Client: The target is the carboxysome shell protein CcmK4 from Synechocystis sp.: SAQSAVGSIETIGFPGILAAADAMVKAGRITIVGYIRAGSARFTLNIRGDVQEVKTAMAAGIDAINRTEGADVKTWVIIPRPHENVVAVLPIDFSPEVEPFREAAEGLNRR

The starting antibody Fv is: VH: QVQLQESGPGLVKPSQTLSLTCSFSGFSLSTIGIGIGWIRQPSGKGLEWLAYIKYDDEKYYNPSLKSRLTISKDTSKNQVSLKITSVTAADTAVYFCARDKSRALQYWGQGTLVTVSS VL: DIQMTQSTSSLSASVGDRVTITCRASQRIGYNLAWYQQKPGKAVKLLIYYAFVRASGVPSRFSGSGSGTDYTLTISSLQQEDFATYFCQQIDELPRTFGQGTKLEIK

Consultant: All the structures and outcomes we discuss are computed predictions, not measurements.

Client: Numbering each chain sequentially, with H: for heavy, L: for light and no prefix for the target, what does the first trial, H:K101L+L:F52Y, do?

Consultant: Predicted binding is far weaker, so the starting design remains the reference, our best so far. There, H:K101 in CDR-H3 hydrogen-bonds to the backbone of N66 and A71, while L:F52 in CDR-L2 rests against K55, A59 and W76. Leucine's side chain cannot make those bonds, and tyrosine brings a hydroxyl to a largely nonpolar patch. Either could hurt, but the mutant cannot be placed reliably on the target.

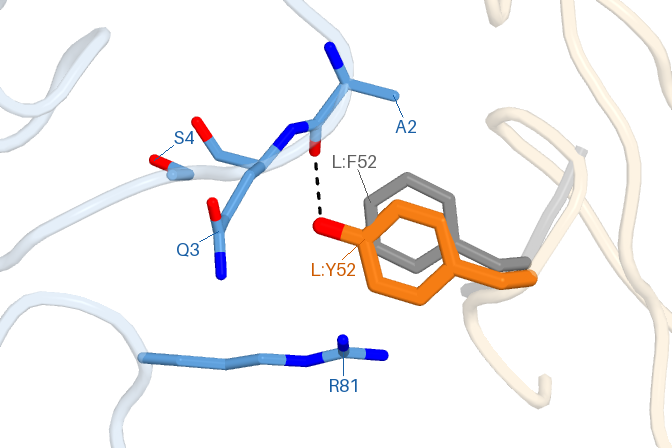
L:F52Y near A2, Q3, S4 and R81, with the old binder overlaid on the new pose, the old side chain gray, the new one orange and target residues blue. These views use one predicted model apiece and draw its polar contacts as dashes; the text follows the consensus of the predictions, so the two can differ.

Client: What about L:L94I, in CDR-L3?

Consultant: It is expected to enhance affinity slightly, and it becomes the reference. Neither leucine nor isoleucine keeps a steady hold on the target, so the contacts don't explain the gain.

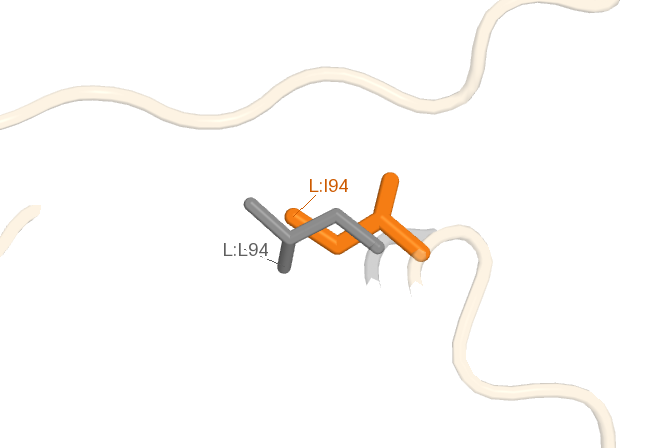
L:L94I, with no target residue close enough to draw.

Client: And L:F52M?

Consultant: Predicted binding is about the same, so the reference stays. Methionine keeps the ring's contacts with K55 and W76 and trades A59 for M58, which suggests a flexible hydrophobic chain can stand in for an aromatic one. Elsewhere, H:T31 meets E69, and H:K101 regains its bond to the N66 backbone.

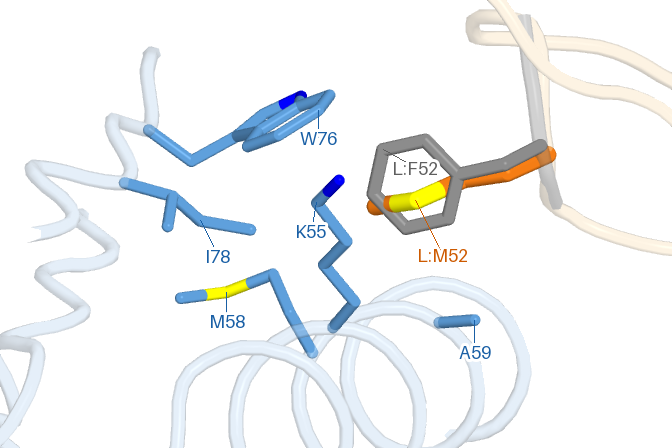
L:F52M among K55, M58, A59, W76 and I78.

Client: How does L:F52M+L:E93S fare?

Consultant: Expected affinity is essentially unchanged, and the pair is not kept. Methionine touches A59 and W76 here, losing K55, while H:I32 picks up I12. Position L:93 in CDR-L3 has no lasting target contact with or without its charge.

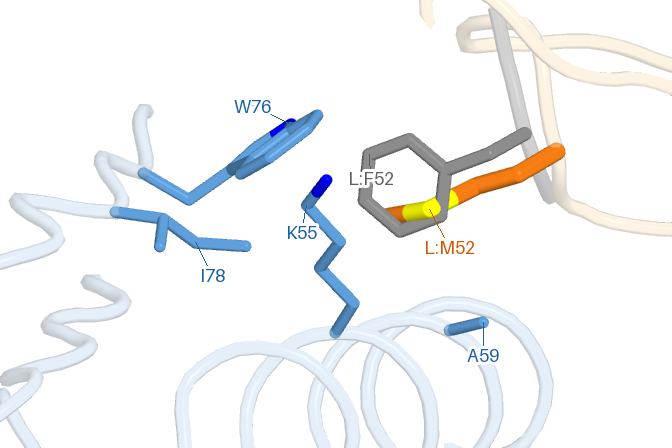
L:F52M beside K55, A59, W76 and I78.

Client: What happens with L:D92E?

Consultant: It is expected to be an equivalent binder, so the reference holds. This CDR-L3 acid grows longer but still doesn't engage the target. Elsewhere, H:T31 gains a hydrogen bond to E69 and H:I32 meets I12, while H:K101 stops leaning on N66.

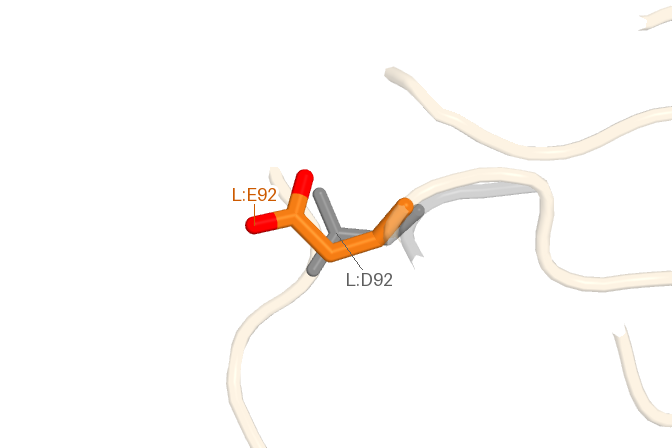
L:D92E, with no target residue within drawing range.

Client: And L:V53I, in CDR-L2?

Consultant: That mutation is expected to reduce affinity, and valine stays. Both side chains sit against A59 and I62 on the target's helix. With isoleucine, neighbouring L:F52 loses A59, it and L:Y31 reach I78, and H:T31 bonds to E69. The extra bulk may shift the loop's fit against the helix in a way the new contacts don't repay.

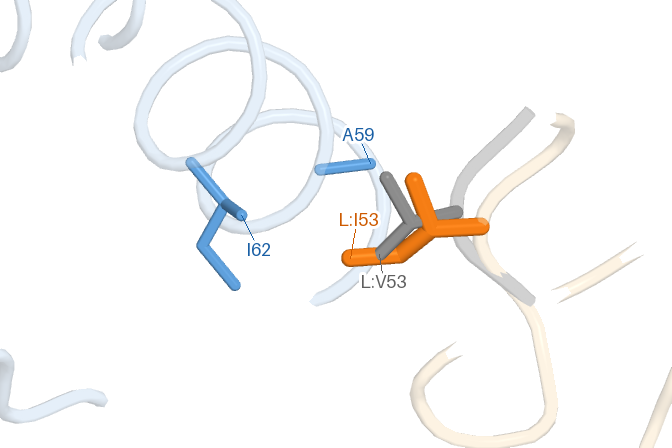
L:V53I against A59 and I62.

Client: What comes of H:I36V+H:Y60A+L:F52M+L:A55F?

Consultant: Predicted binding hardly moves, and none of these is carried forward. Methionine retains K55 and W76 but not A59. The other sites, in CDR-H1, CDR-H2 and CDR-L2, make no consistent target contact before or after. H:I32 gains I12 and L:Y31 gains I78, without a net benefit.

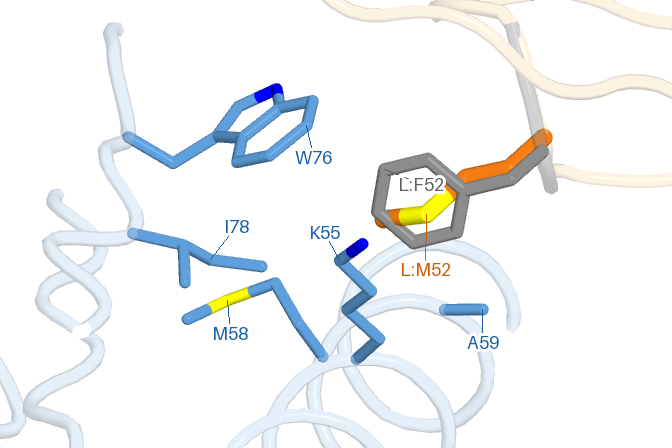
L:F52M with K55, M58, A59, W76 and I78.

Client: How about H:I32N+L:Y49H?

Consultant: This is expected to be a far weaker binder, and it is dropped. In the reference, H:I32 in CDR-H1 only grazes I12, G70, A71 and D72, while the framework residue L:Y49 lies against I62 and hydrogen-bonds to N66. The mutant has no dependable pose. Histidine may be too short to do both of tyrosine's jobs, though making H:32 polar could also contribute.

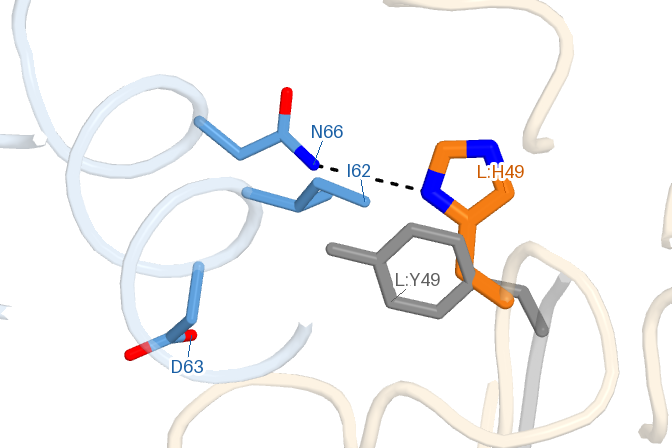
L:Y49H near I62, D63 and N66.

Client: And H:T31Y+H:I32L, both in CDR-H1?

Consultant: Predicted affinity stays level, so the reference is unchanged. Glancing contacts become firmer: tyrosine lies against E69, and leucine against I12, G70, A71 and D72. H:R99 also forms a salt bridge with E69, H:K101 bonds to the T68 backbone, and L:S56 meets R67. More contact around this target loop apparently need not improve a design.

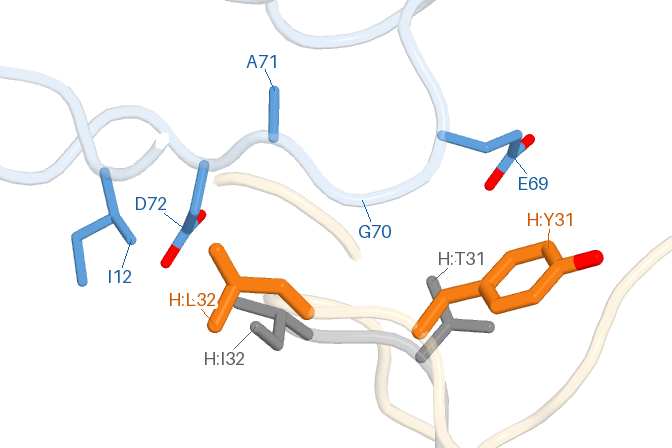
H:T31Y+H:I32L beside I12, E69, G70, A71 and D72.

Client: What does H:I34L+H:K59I+H:R103K+L:A55F do?

Consultant: Predicted binding is slightly stronger, and all four join the reference. These positions span the heavy-chain CDRs and CDR-L2, and none touches the target steadily in either form. They might adjust how the loops are supported, but no single mutation can take the credit.

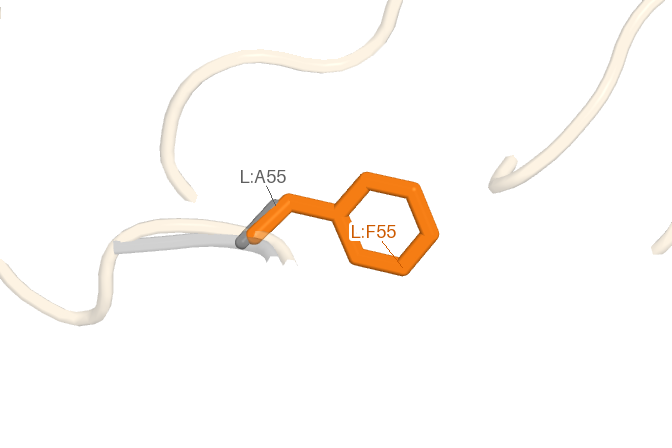
L:A55F, with no target residue near enough to show.

Client: What about L:Y49W?

Consultant: It is expected to reduce affinity sharply, so tyrosine stays. Tryptophan is still aromatic, but it is bulkier and lacks the hydroxyl that can bond to N66, and the binder's placement becomes uncertain. Taken with the histidine trial, this single change suggests that the site by I62 and N66 needs tyrosine's particular shape and reach.

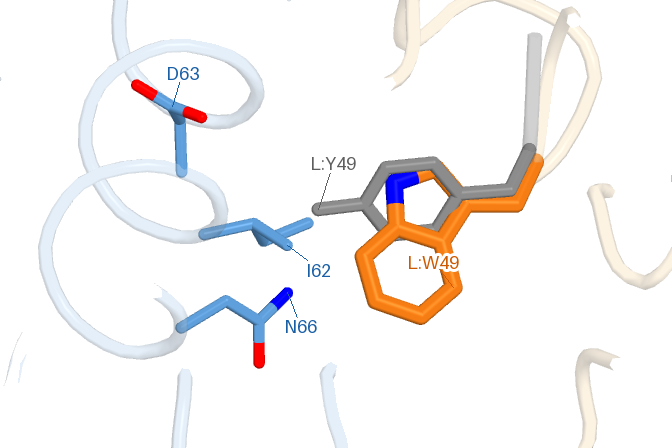
L:Y49W near I62, D63 and N66.

Client: How does L:F52M+L:E93S do on the current reference?

Consultant: Here it is expected to give a slightly stronger binder, and both mutations are kept. Methionine holds only W76, where phenylalanine also met K55 and A59, and L:S93 has no stable target partner. Those contacts don't account for the gain. The same pair was neutral earlier, so its small effect may depend on the surrounding sequence.

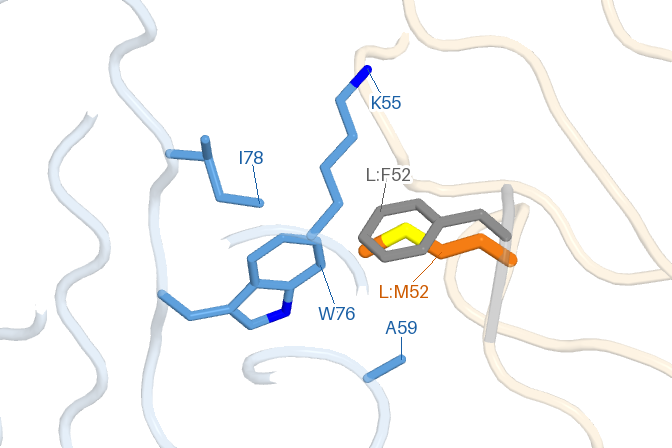
L:F52M alongside K55, A59, W76 and I78.

Client: And H:S102H+L:R54N?

Consultant: Predicted binding is much weaker, and the pair is discarded. In the reference, H:S102 in CDR-H3 hydrogen-bonds to N66, while L:R54 in CDR-L2 just brushes D63. No trustworthy pose emerges for the mutant. A histidine ring may not fit where the small serine does, although losing a positive charge near D63 could matter too.

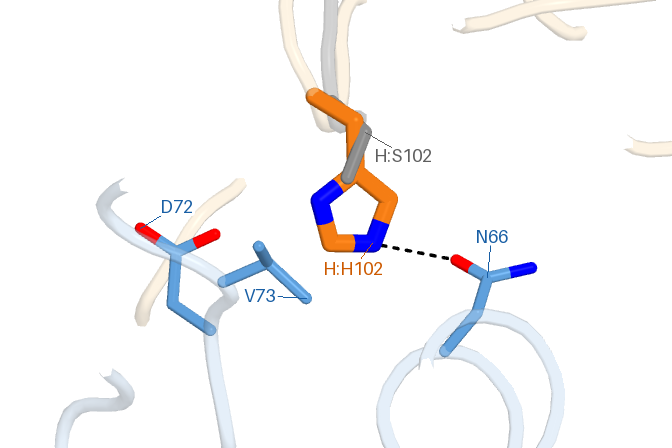
H:S102H near N66, D72 and V73.

Client: What is the result of L:I29L+L:Y31L+L:M52W+L:V53I?

Consultant: The set is expected to reduce affinity greatly, so the reference stands. Beforehand, L:Y31 in CDR-L1 and L:M52 both press against W76, L:V53 meets A59, I62 and D63, and L:I29 has no regular target contact. Afterwards, the pose is too uncertain to read. L:V53I was already unfavorable alone, and removing a ring at L:31 or adding a large one at L:52 may further disturb the fit around W76.

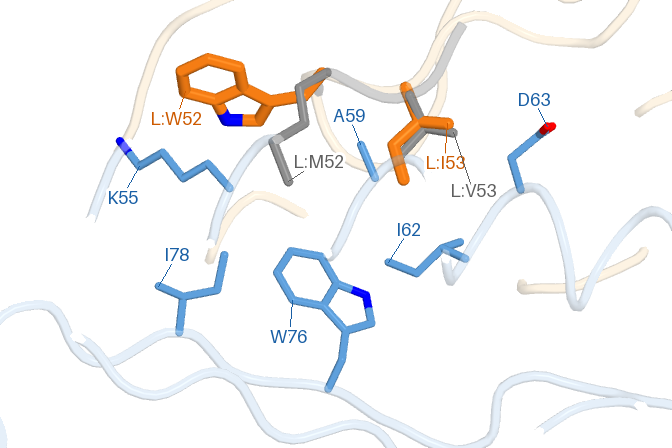
L:M52W+L:V53I with K55, A59, I62, D63, W76 and I78.

Client: How about H:G33K+L:Y50W?

Consultant: A far weaker binder is expected, and neither mutation is kept. In the reference, L:Y50 in CDR-L2 spans I62 and W76, and H:G33 in CDR-H1 skims D72. Lysine might seem a good partner for that acid, but the mutant finds no convincing pose. Tryptophan could crowd the hydrophobic patch, or replacing glycine could strain the loop; this trial cannot separate the two.

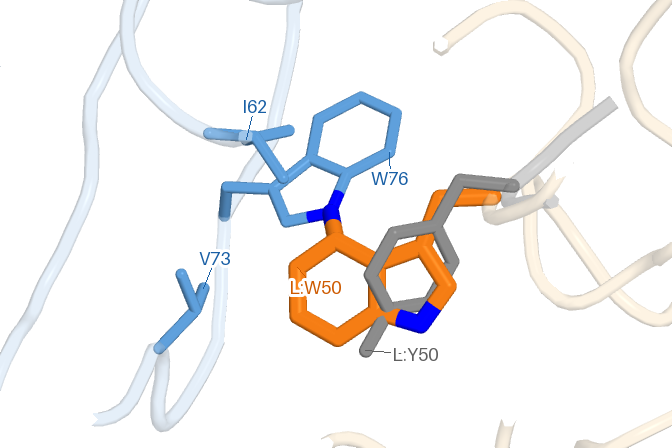
L:Y50W near I62, V73 and W76.

Client: And H:D100V+L:D92E?

Consultant: Predicted binding is stronger, and this becomes the reference. Neither position makes a persistent target contact before or after, so the contacts offer no explanation. L:D92E alone was neutral on an earlier reference, which hints that H:D100V matters, perhaps by shaping CDR-H3 next to H:K101 and H:S102. Without a trial of it alone, that remains a guess.

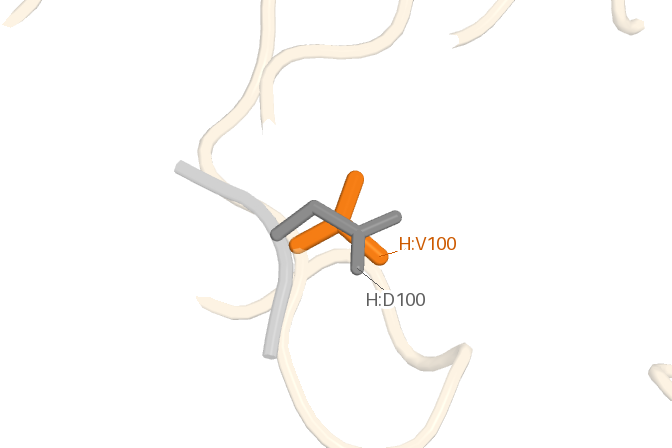
H:D100V, with no target residue close enough to appear.

Client: Which design is best overall?

Consultant: The one just reached, which is expected to be a far stronger binder than the start and has a confidently predicted interface. It carries H:I34L+H:K59I+H:D100V+H:R103K and L:F52M+L:A55F+L:D92E+L:E93S+L:L94I.

Its sequence is: VH: QVQLQESGPGLVKPSQTLSLTCSFSGFSLSTIGLGIGWIRQPSGKGLEWLAYIKYDDEIYYNPSLKSRLTISKDTSKNQVSLKITSVTAADTAVYFCARVKSKALQYWGQGTLVTVSS VL: DIQMTQSTSSLSASVGDRVTITCRASQRIGYNLAWYQQKPGKAVKLLIYYAMVRFSGVPSRFSGSGSGTDYTLTISSLQQEDFATYFCQQIESIPRTFGQGTKLEIK

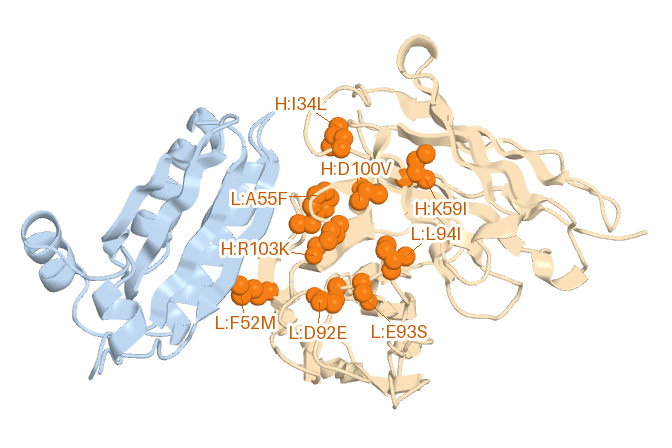
The whole final complex, with the target pale blue, the binder pale orange and side chains that differ from the start as orange spheres.

Client: What does this target want from a binder?

Consultant: The predictions favor hydrogen-bonding partners around N66 and hydrophobic cover over I62 and W76. For the first, they favor tyrosine at L:49, a small serine at H:102, and lysine at H:101, which lies along N66 and bonds to the A71 backbone. For the second, they favor tyrosines at L:31 and L:50, a compact valine at L:53, and methionine or phenylalanine at L:52. At H:32, either isoleucine or leucine can cover I12.

They argue most directly against tryptophan at L:49 and isoleucine at L:53, each tried alone. Leucine at H:101 or L:31, histidine at H:102 or L:49, tryptophan at L:50, and tyrosine or tryptophan at L:52 are suspect too, though seen only in combinations. Overall, the predictions favor preserving the central contacts without adding bulk, and varying the loop positions around them: apart from L:F52M, every retained mutation lies at a position without steady target contact.